# Varying a Helical Minibinder Against an Archaeal 5-Formyltetrahydrofolate Cyclo-ligase

The target, an archaeal 5-formyltetrahydrofolate cyclo-ligase: MAIPNPQEQKEKIREETLEKRDSLKKEQVREYSEQIKKRLFVVDAFSKSRIVLFYASFGNEVRTHEMIAESLLSKKILLPKMVQQEIVPSLILTMENLILNDRGILEPIEALPVRLSNIDAVIVPGITFDTQGHRLGFGKGYYDKFLKKVPRAVKIGLAFDFQVVDGIPPEPHDVGMDAVVTESRVINKKKK

The starting design, a minibinder of 63 residues: MLSEEEGEEYLDYLEKEMRRVARAILKTKDGEEKKRLKEELKELKKIYLEEMRIDEERRRRKQ

Computed backbone of the complex, before any changes:
Amino acid sequence: MAIPNPQEQKEKIREETLEKRDSLKKEQVREYSEQIKKRLFVVDAFSKSRIVLFYASFGNEVRTHEMIAESLLSKKILLPKMVQQEIVPSLILTMENLILNDRGILEPIEALPVRLSNIDAVIVPGITFDTQGHRLGFGKGYYDKFLKKVPRAVKIGLAFDFQVVDGIPPEPHDVGMDAVVTESRVINKKKK
Amino acid sequence: MLSEEEGEEYLDYLEKEMRRVARAILKTKDGEEKKRLKEELKELKKIYLEEMRIDEERRRRKQ
Repeated sequence: MAIPNPQEQKEKIREETLEKRDSLKKEQVREYSEQIKKRLFVVDAFSKSRIVLFYASFGNEVRTHEMIAESLLSKKILLPKMVQQEIVPSLILTMENLILNDRGILEPIEALPVRLSNIDAVIVPGITFDTQGHRLGFGKGYYDKFLKKVPRAVKIGLAFDFQVVDGIPPEPHDVGMDAVVTESRVINKKKK
Repeated sequence: MLSEEEGEEYLDYLEKEMRRVARAILKTKDGEEKKRLKEELKELKKIYLEEMRIDEERRRRKQ
């Protein structure tokens, strides 16, 4: 049996994880996402954050709509707006000022930027995570590029528990997660 | 002339005001009051964006 190279291993992990996620029913997505929300909200790094960038969930991703709506009660919330193939965090004031972008993802109608250094936490989407904080996305690298611009922000991945695997081959320039929250657990990156 | 810290405090104030007005728009049923609130929000956004531009210039000049 040949051992796959890192790129082949990543593609296999991505494919297997997406198949499982795509098989979820909408009610399962909703139920698991509610449990993830409850766990996220008691994570110290998140609960103490004042300025948070969320992703706007799409398809069978962990749903963020309720998390965002509830967080707006006490926090400044940002959503990504895509500008020239880069993520621009934009302040939202309420849930009402969103429009679908070219990818079918809700984003703010107007850009209300903030200082990037003021962002306390980023809630990061992904296809797969591992227990060491590695993440696989869709391969376009938008989040990898963006996360380098916010080195001080806490990076929290949201995932269904089956999306967490034993190991993802790391790349030298990947930005790791500080924590991953699933419907069953919170996985914290070990400090050194 | 506002310092970098004073500018940041002003941006925070403006954000809080924009949110207060945006929430009031959602709660208001009277059409004329809602229209007034929408104009207030539009003006606050304009001020916020200009202050963000000034803040960016201040940070670039420190380089």

The binder lays two helices across a site made largely of loops. Helix 1 passes over the target's strand residues K76 and L91 and the loop around L93. Helix 2 follows the target loop from E110 to R115, including the nonpolar run L112, P113 and V114. Both helices reach the positively charged side chain of target R115.

All structures and binding outcomes here are computed predictions, and none is a measurement. Mutations always refer to the binder. Each candidate is built from and compared with the working design, the best so far, which at first is the starting design.

## Helix 1 and its neighbors across the site

Problem. Binder E8 lies against target R115, forms a salt bridge with it and hydrogen-bonds to target N118. Binder R23 hydrogen-bonds to the backbone of target L72. How does E8Y/R23G fare?

Solution. It scores about level with the working design and is not kept. Y8 rests against target R115 and N118, while G23 only grazes target T94. The lost polar bonds may matter little, or the ring's contact may offset their loss; the paired mutations leave this open.

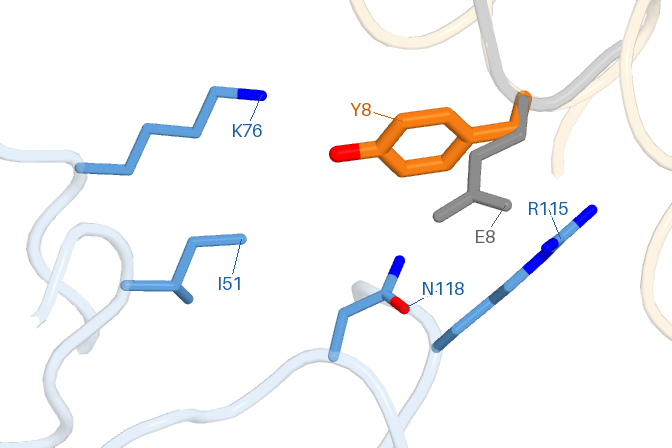
E8Y is shown with the old side chain in gray, the new one in orange, and target I51, K76, R115 and N118 in blue. Dashes in these pictures mark polar contacts in a single prediction; some don't hold up in repeat predictions, and the text doesn't count them.

Problem. Binder E4 holds target R115 through a salt bridge and a backbone hydrogen bond, and binder D12 forms a salt bridge with target K76. What follows from E4Q/D12W?

Solution. The calculation strongly disfavors this candidate, and it is dropped. Q4 hardly reaches target R115, and W12 leans on target K76 without balancing its charge. Losing two salt bridges is the likely cost, though neither mutation can be blamed individually.

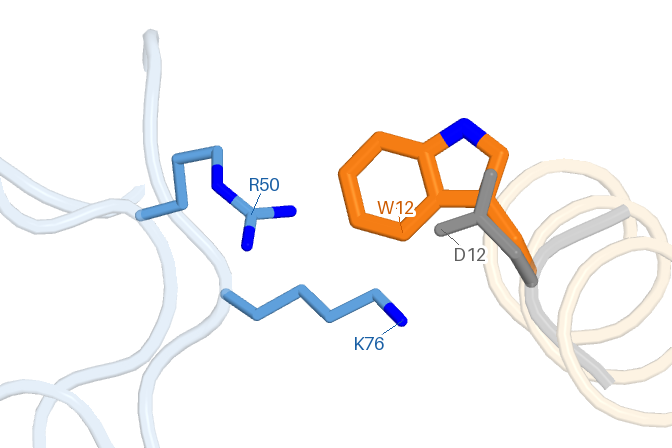
D12W is shown with target R50 and K76.

Problem. Binder E15, midway along helix 1, lies against target K76 and L91. What does E15N do?

Solution. It is predicted to impair binding, so E15 stays. N15 touches target K76 but no longer L91. Hydrogen bonds also disappear between the binder's E4 backbone and target R115, and between binder R23 and the target's L72 backbone. Asparagine is shorter than glutamate and probably cannot span this patch.

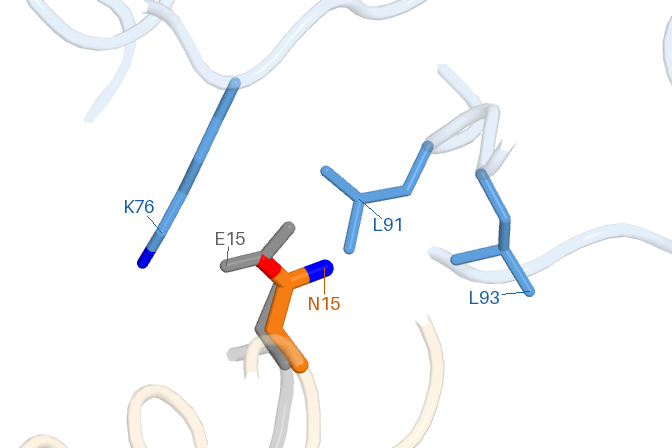
E15N is shown with target K76, L91 and L93.

Problem. Binder E15 contacts target K76 and L91, while Y48 on helix 2 rests on target L112 and hydrogen-bonds to the backbone of target P113. Where does E15Y/Y48I rank?

Solution. It scores far below the working design and is set aside. The binder cannot be placed reliably on the target, so there are no new contacts to interpret. Isoleucine lacks the reach and the hydroxyl of Y48, a plausible cost, but this candidate alone cannot separate the two mutations.

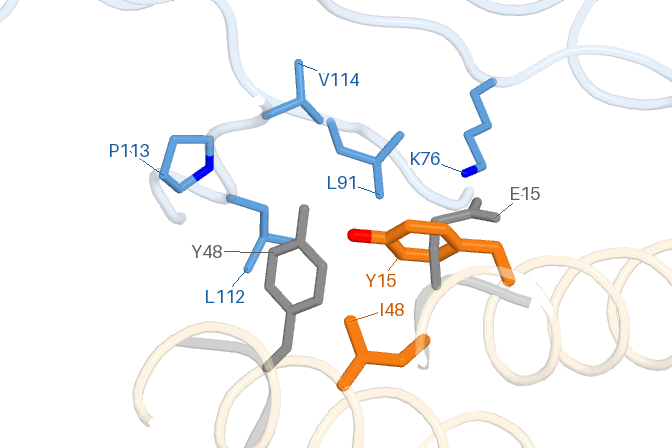
E15Y/Y48I is shown with target K76, L91, L112, P113 and V114.

## Around target R115

Problem. Binder E8 pairs with target R115 and hydrogen-bonds to target N118. Binder R59, near the end of helix 2, also touches R115, bringing two positive charges together. What is the effect of E8L/R59L?

Solution. The pair is predicted to improve binding, and this candidate becomes the working design. Both leucines lie against target R115, although the polar bonds of E8 and the backbone hydrogen bond of binder E4 are gone. Relief of charge repulsion is a likely contributor, as is nonpolar contact with the arginine's long side chain. Neither mutation is tested alone.

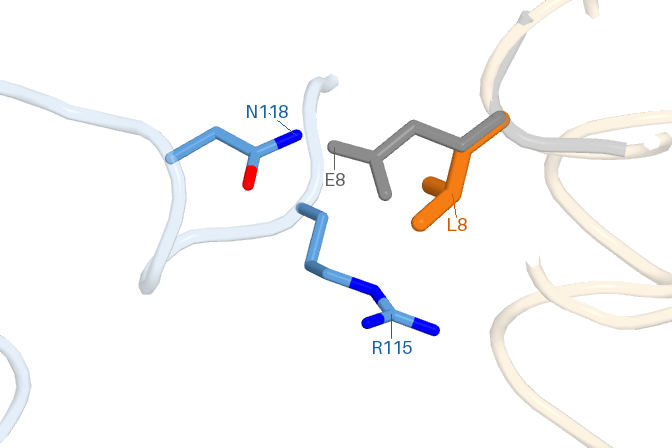
E8L is shown with target R115 and N118.

Problem. Binder L59 now sits against target R115. How does L59I compare?

Solution. The calculation has no real preference, and L59 is retained. I59 makes the same contact with target R115, which suggests that the branching of the side chain matters little here.

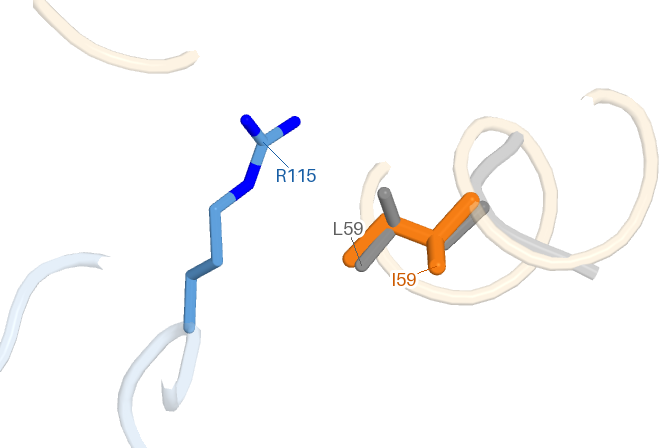
L59I is shown with target R115.

Problem. Binder D55, one turn earlier in helix 2, forms a salt bridge with target R115. What happens with D55A?

Solution. Predicted binding is greatly impaired, and D55 stays. No dependable arrangement of the complex emerges. Alanine is well suited to helices, so the missing carboxylate is a likelier cause than a damaged fold. This salt bridge appears to anchor helix 2.

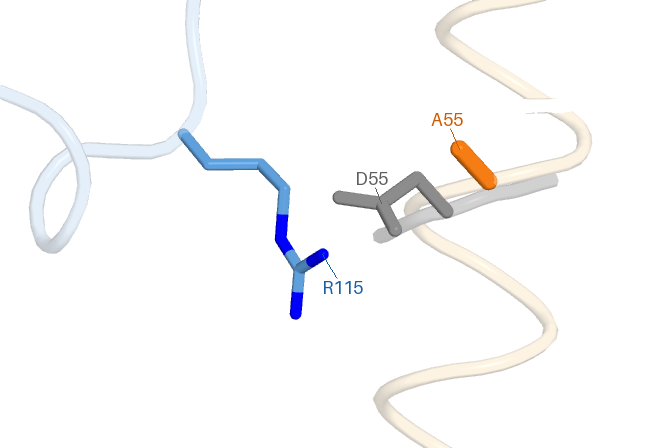
D55A is shown with target R115.

Problem. The adjacent binder residue, E56, makes only glancing contact with target P113. How does E56L fare?

Solution. This candidate scores far below the working design and is discarded. L56 has no consistent contact with the target. Binder D55 settles against target R115, while binder K45 loses contact with target L112. These small shifts do not explain so large a drop.

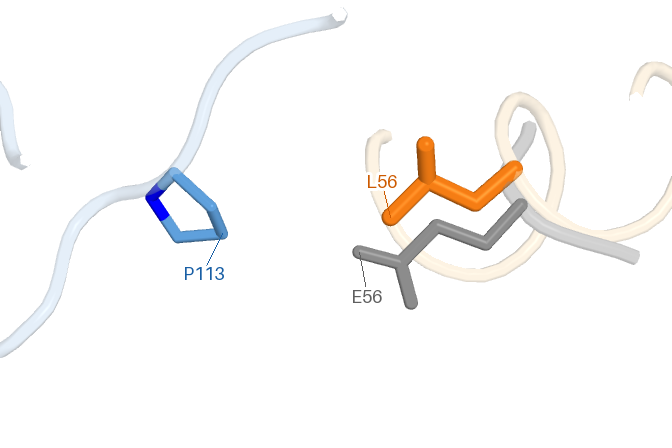
E56L is shown with target P113.

Problem. Binder L59 contacts target R115 from within helix 2. What does L59P do?

Solution. It is disfavored by the calculation, leaving the working design unchanged. P59 makes no lasting contact with the target. Proline has little reach and lacks the backbone NH that a helix uses for hydrogen bonding, so it may also loosen the end of helix 2.

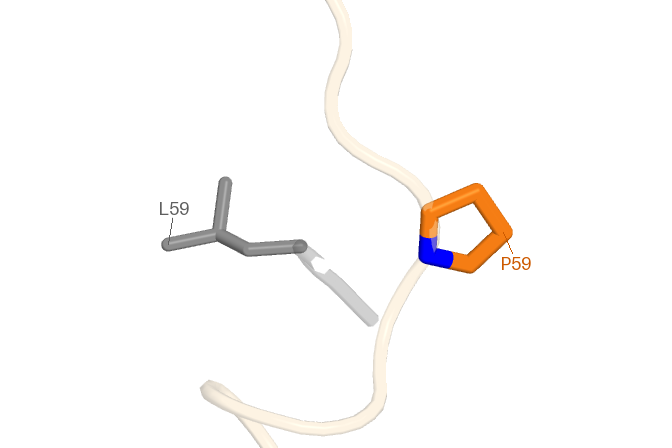
L59P is shown with the old binder laid onto the new pose and no target residue drawn.

## The nonpolar patches at target L93 and P113

Problem. Binder M18, in helix 1, rests on target L93. How does M18L compare?

Solution. It scores below the working design, so M18 remains. L18 still touches target L93, but binder K45 loses contact with target L112, and binder Y48 with target L91. The branched leucine may fit less easily than the flexible methionine, shifting how helix 2 sits.

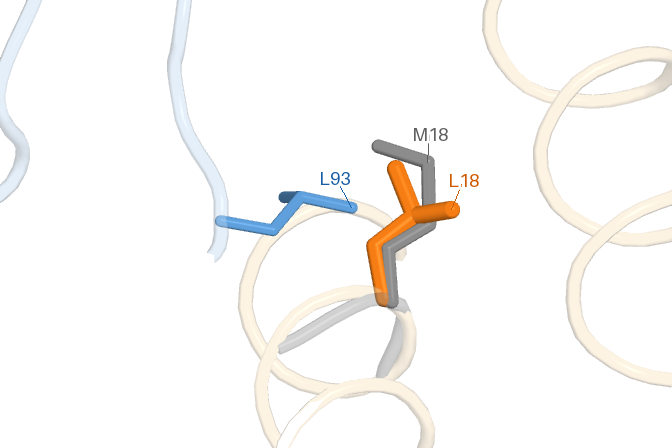
M18L is shown with target L93.

Problem. Binder M52, in helix 2, covers target P113 and V114. What is the effect of M52H?

Solution. The calculation favors it, and M52H joins E8L/R59L in the working design. H52 covers the same two target residues, while binder E4 no longer lies closely against target R115. A flat ring may suit the proline surface better than a flexible chain, though the contacts alone do not explain the gain.

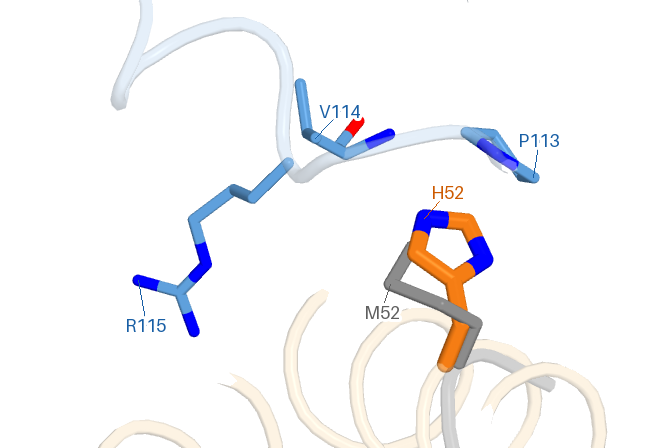
M52H is shown with target P113, V114 and R115.

Problem. With binder H52 lying on target P113 and V114, where does H52Y rank?

Solution. Predicted binding is essentially unchanged, and H52 is kept. Y52 meets the same target residues. This fits the idea that a ring suits the position, with no special need for histidine.

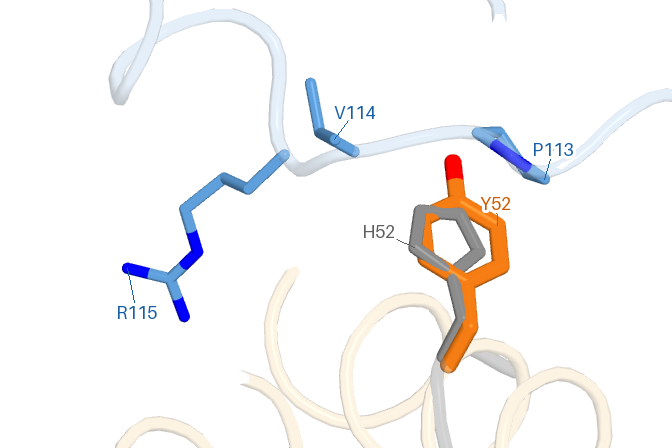
H52Y is shown with target P113, V114 and R115.

Problem. Binder E15 still lies against target K76 and L91. What does E15Y do by itself?

Solution. It scores above the working design and is carried forward. Y15 keeps both contacts, extends to target L93 and hydrogen-bonds to the backbone of target I92. Binder M18 gains contact with target L112, binder Y48 with target P113, and binder R19 hydrogen-bonds to the target's L93 backbone. In exchange, binder R23 loses its bond to target L72, and binder L49 leaves target L112.

Tyrosine probably supplies the reach that asparagine lacks, along with a broad face for the leucines. The result also points to Y48I as the likely liability in E15Y/Y48I, although the surrounding sequence differs between the two candidates.

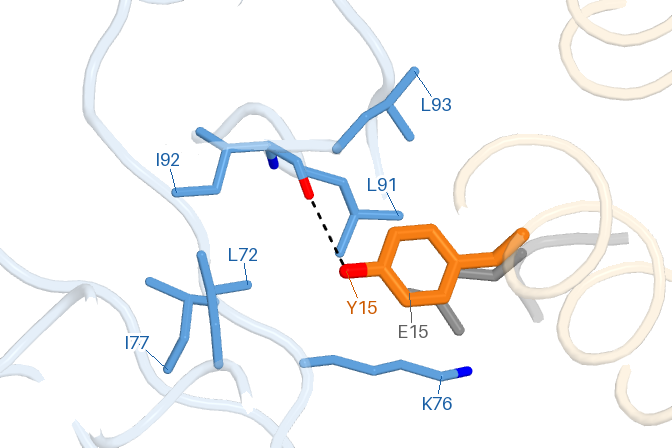
E15Y is shown with target L72, K76, I77, L91, I92 and L93.

## The margins of helix 2

Problem. Binder I47 is next to Y48 but has no persistent contact with the target. How does I47A fare?

Solution. It scores about the same as the working design, which keeps I47. A47 likewise stays clear of the target, so the larger side chain seems to add little to the modelled interface.

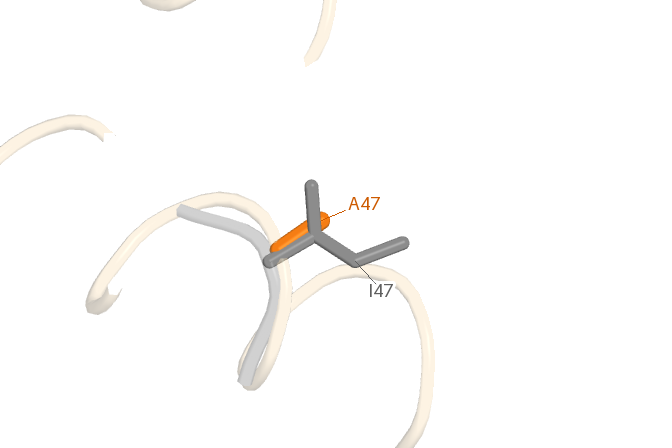
I47A is shown with no target residue close enough to be drawn.

Problem. Binder L59 lies alongside target R115. What follows from L59Y?

Solution. The calculation neither favors nor disfavors it, and L59 stays. Y59 keeps the contact with target R115 and adds a hydrogen bond to target S117, while binder Y48 loses its close fit against target P113. The changes may cancel, or a hydrogen bond at the rim may be worth little where water competes for it.

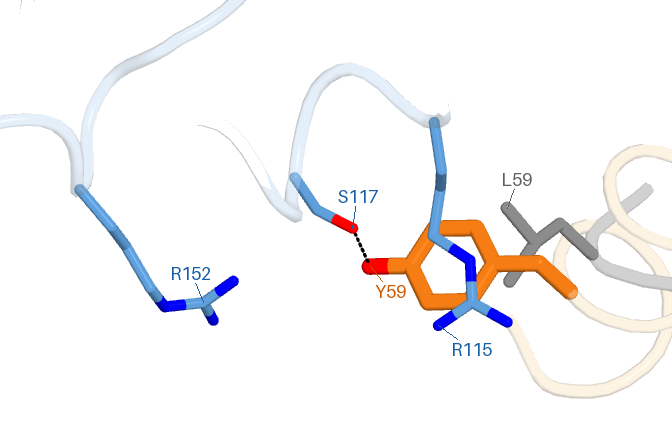
L59Y is shown with target R115, S117 and R152.

## The interface as a whole

The best design carries E8L/E15Y/M52H/R59L. It scores far above the starting design, and its interface is predicted with confidence.

Its sequence: MLSEEEGLEYLDYLYKEMRRVARAILKTKDGEEKKRLKEELKELKKIYLEEHRIDEERLRRKQ

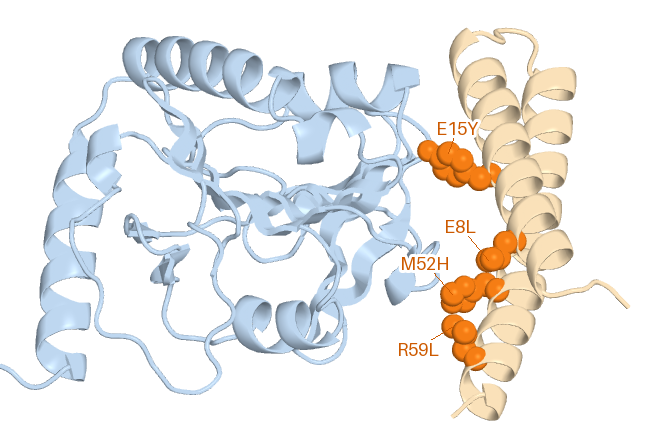
The final complex is shown with the target in pale blue, the binder in pale orange, and side chains that differ from the start as orange spheres.

The predictions favor a binder that covers the target's nonpolar patches with rings and hydrogen-bonds to the backbone beside them. Tyrosine at binder position 15 does this across target L91 to L93. Binder Y48 does the same at target L112 and P113, though the evidence for its importance is indirect. At position 52, histidine or tyrosine is preferred over methionine, whereas position 18 prefers methionine to leucine.

Around the target's positive charges, the predictions favor acids at particular places. Binder D55 opposite target R115 is the clearest case, and binder E4 and D12, facing target R115 and K76, are supported as a pair. Leucines at binder positions 8 and 59 are together favored beside R115, with isoleucine or tyrosine serving about as well at 59.

The calculations argue against removing those acids, shortening position 15 or placing proline at 59, and probably against a positive charge next to target R115. They also favor keeping binder E56 over leucine, so a residue that scarcely meets the target should not be assumed free to change.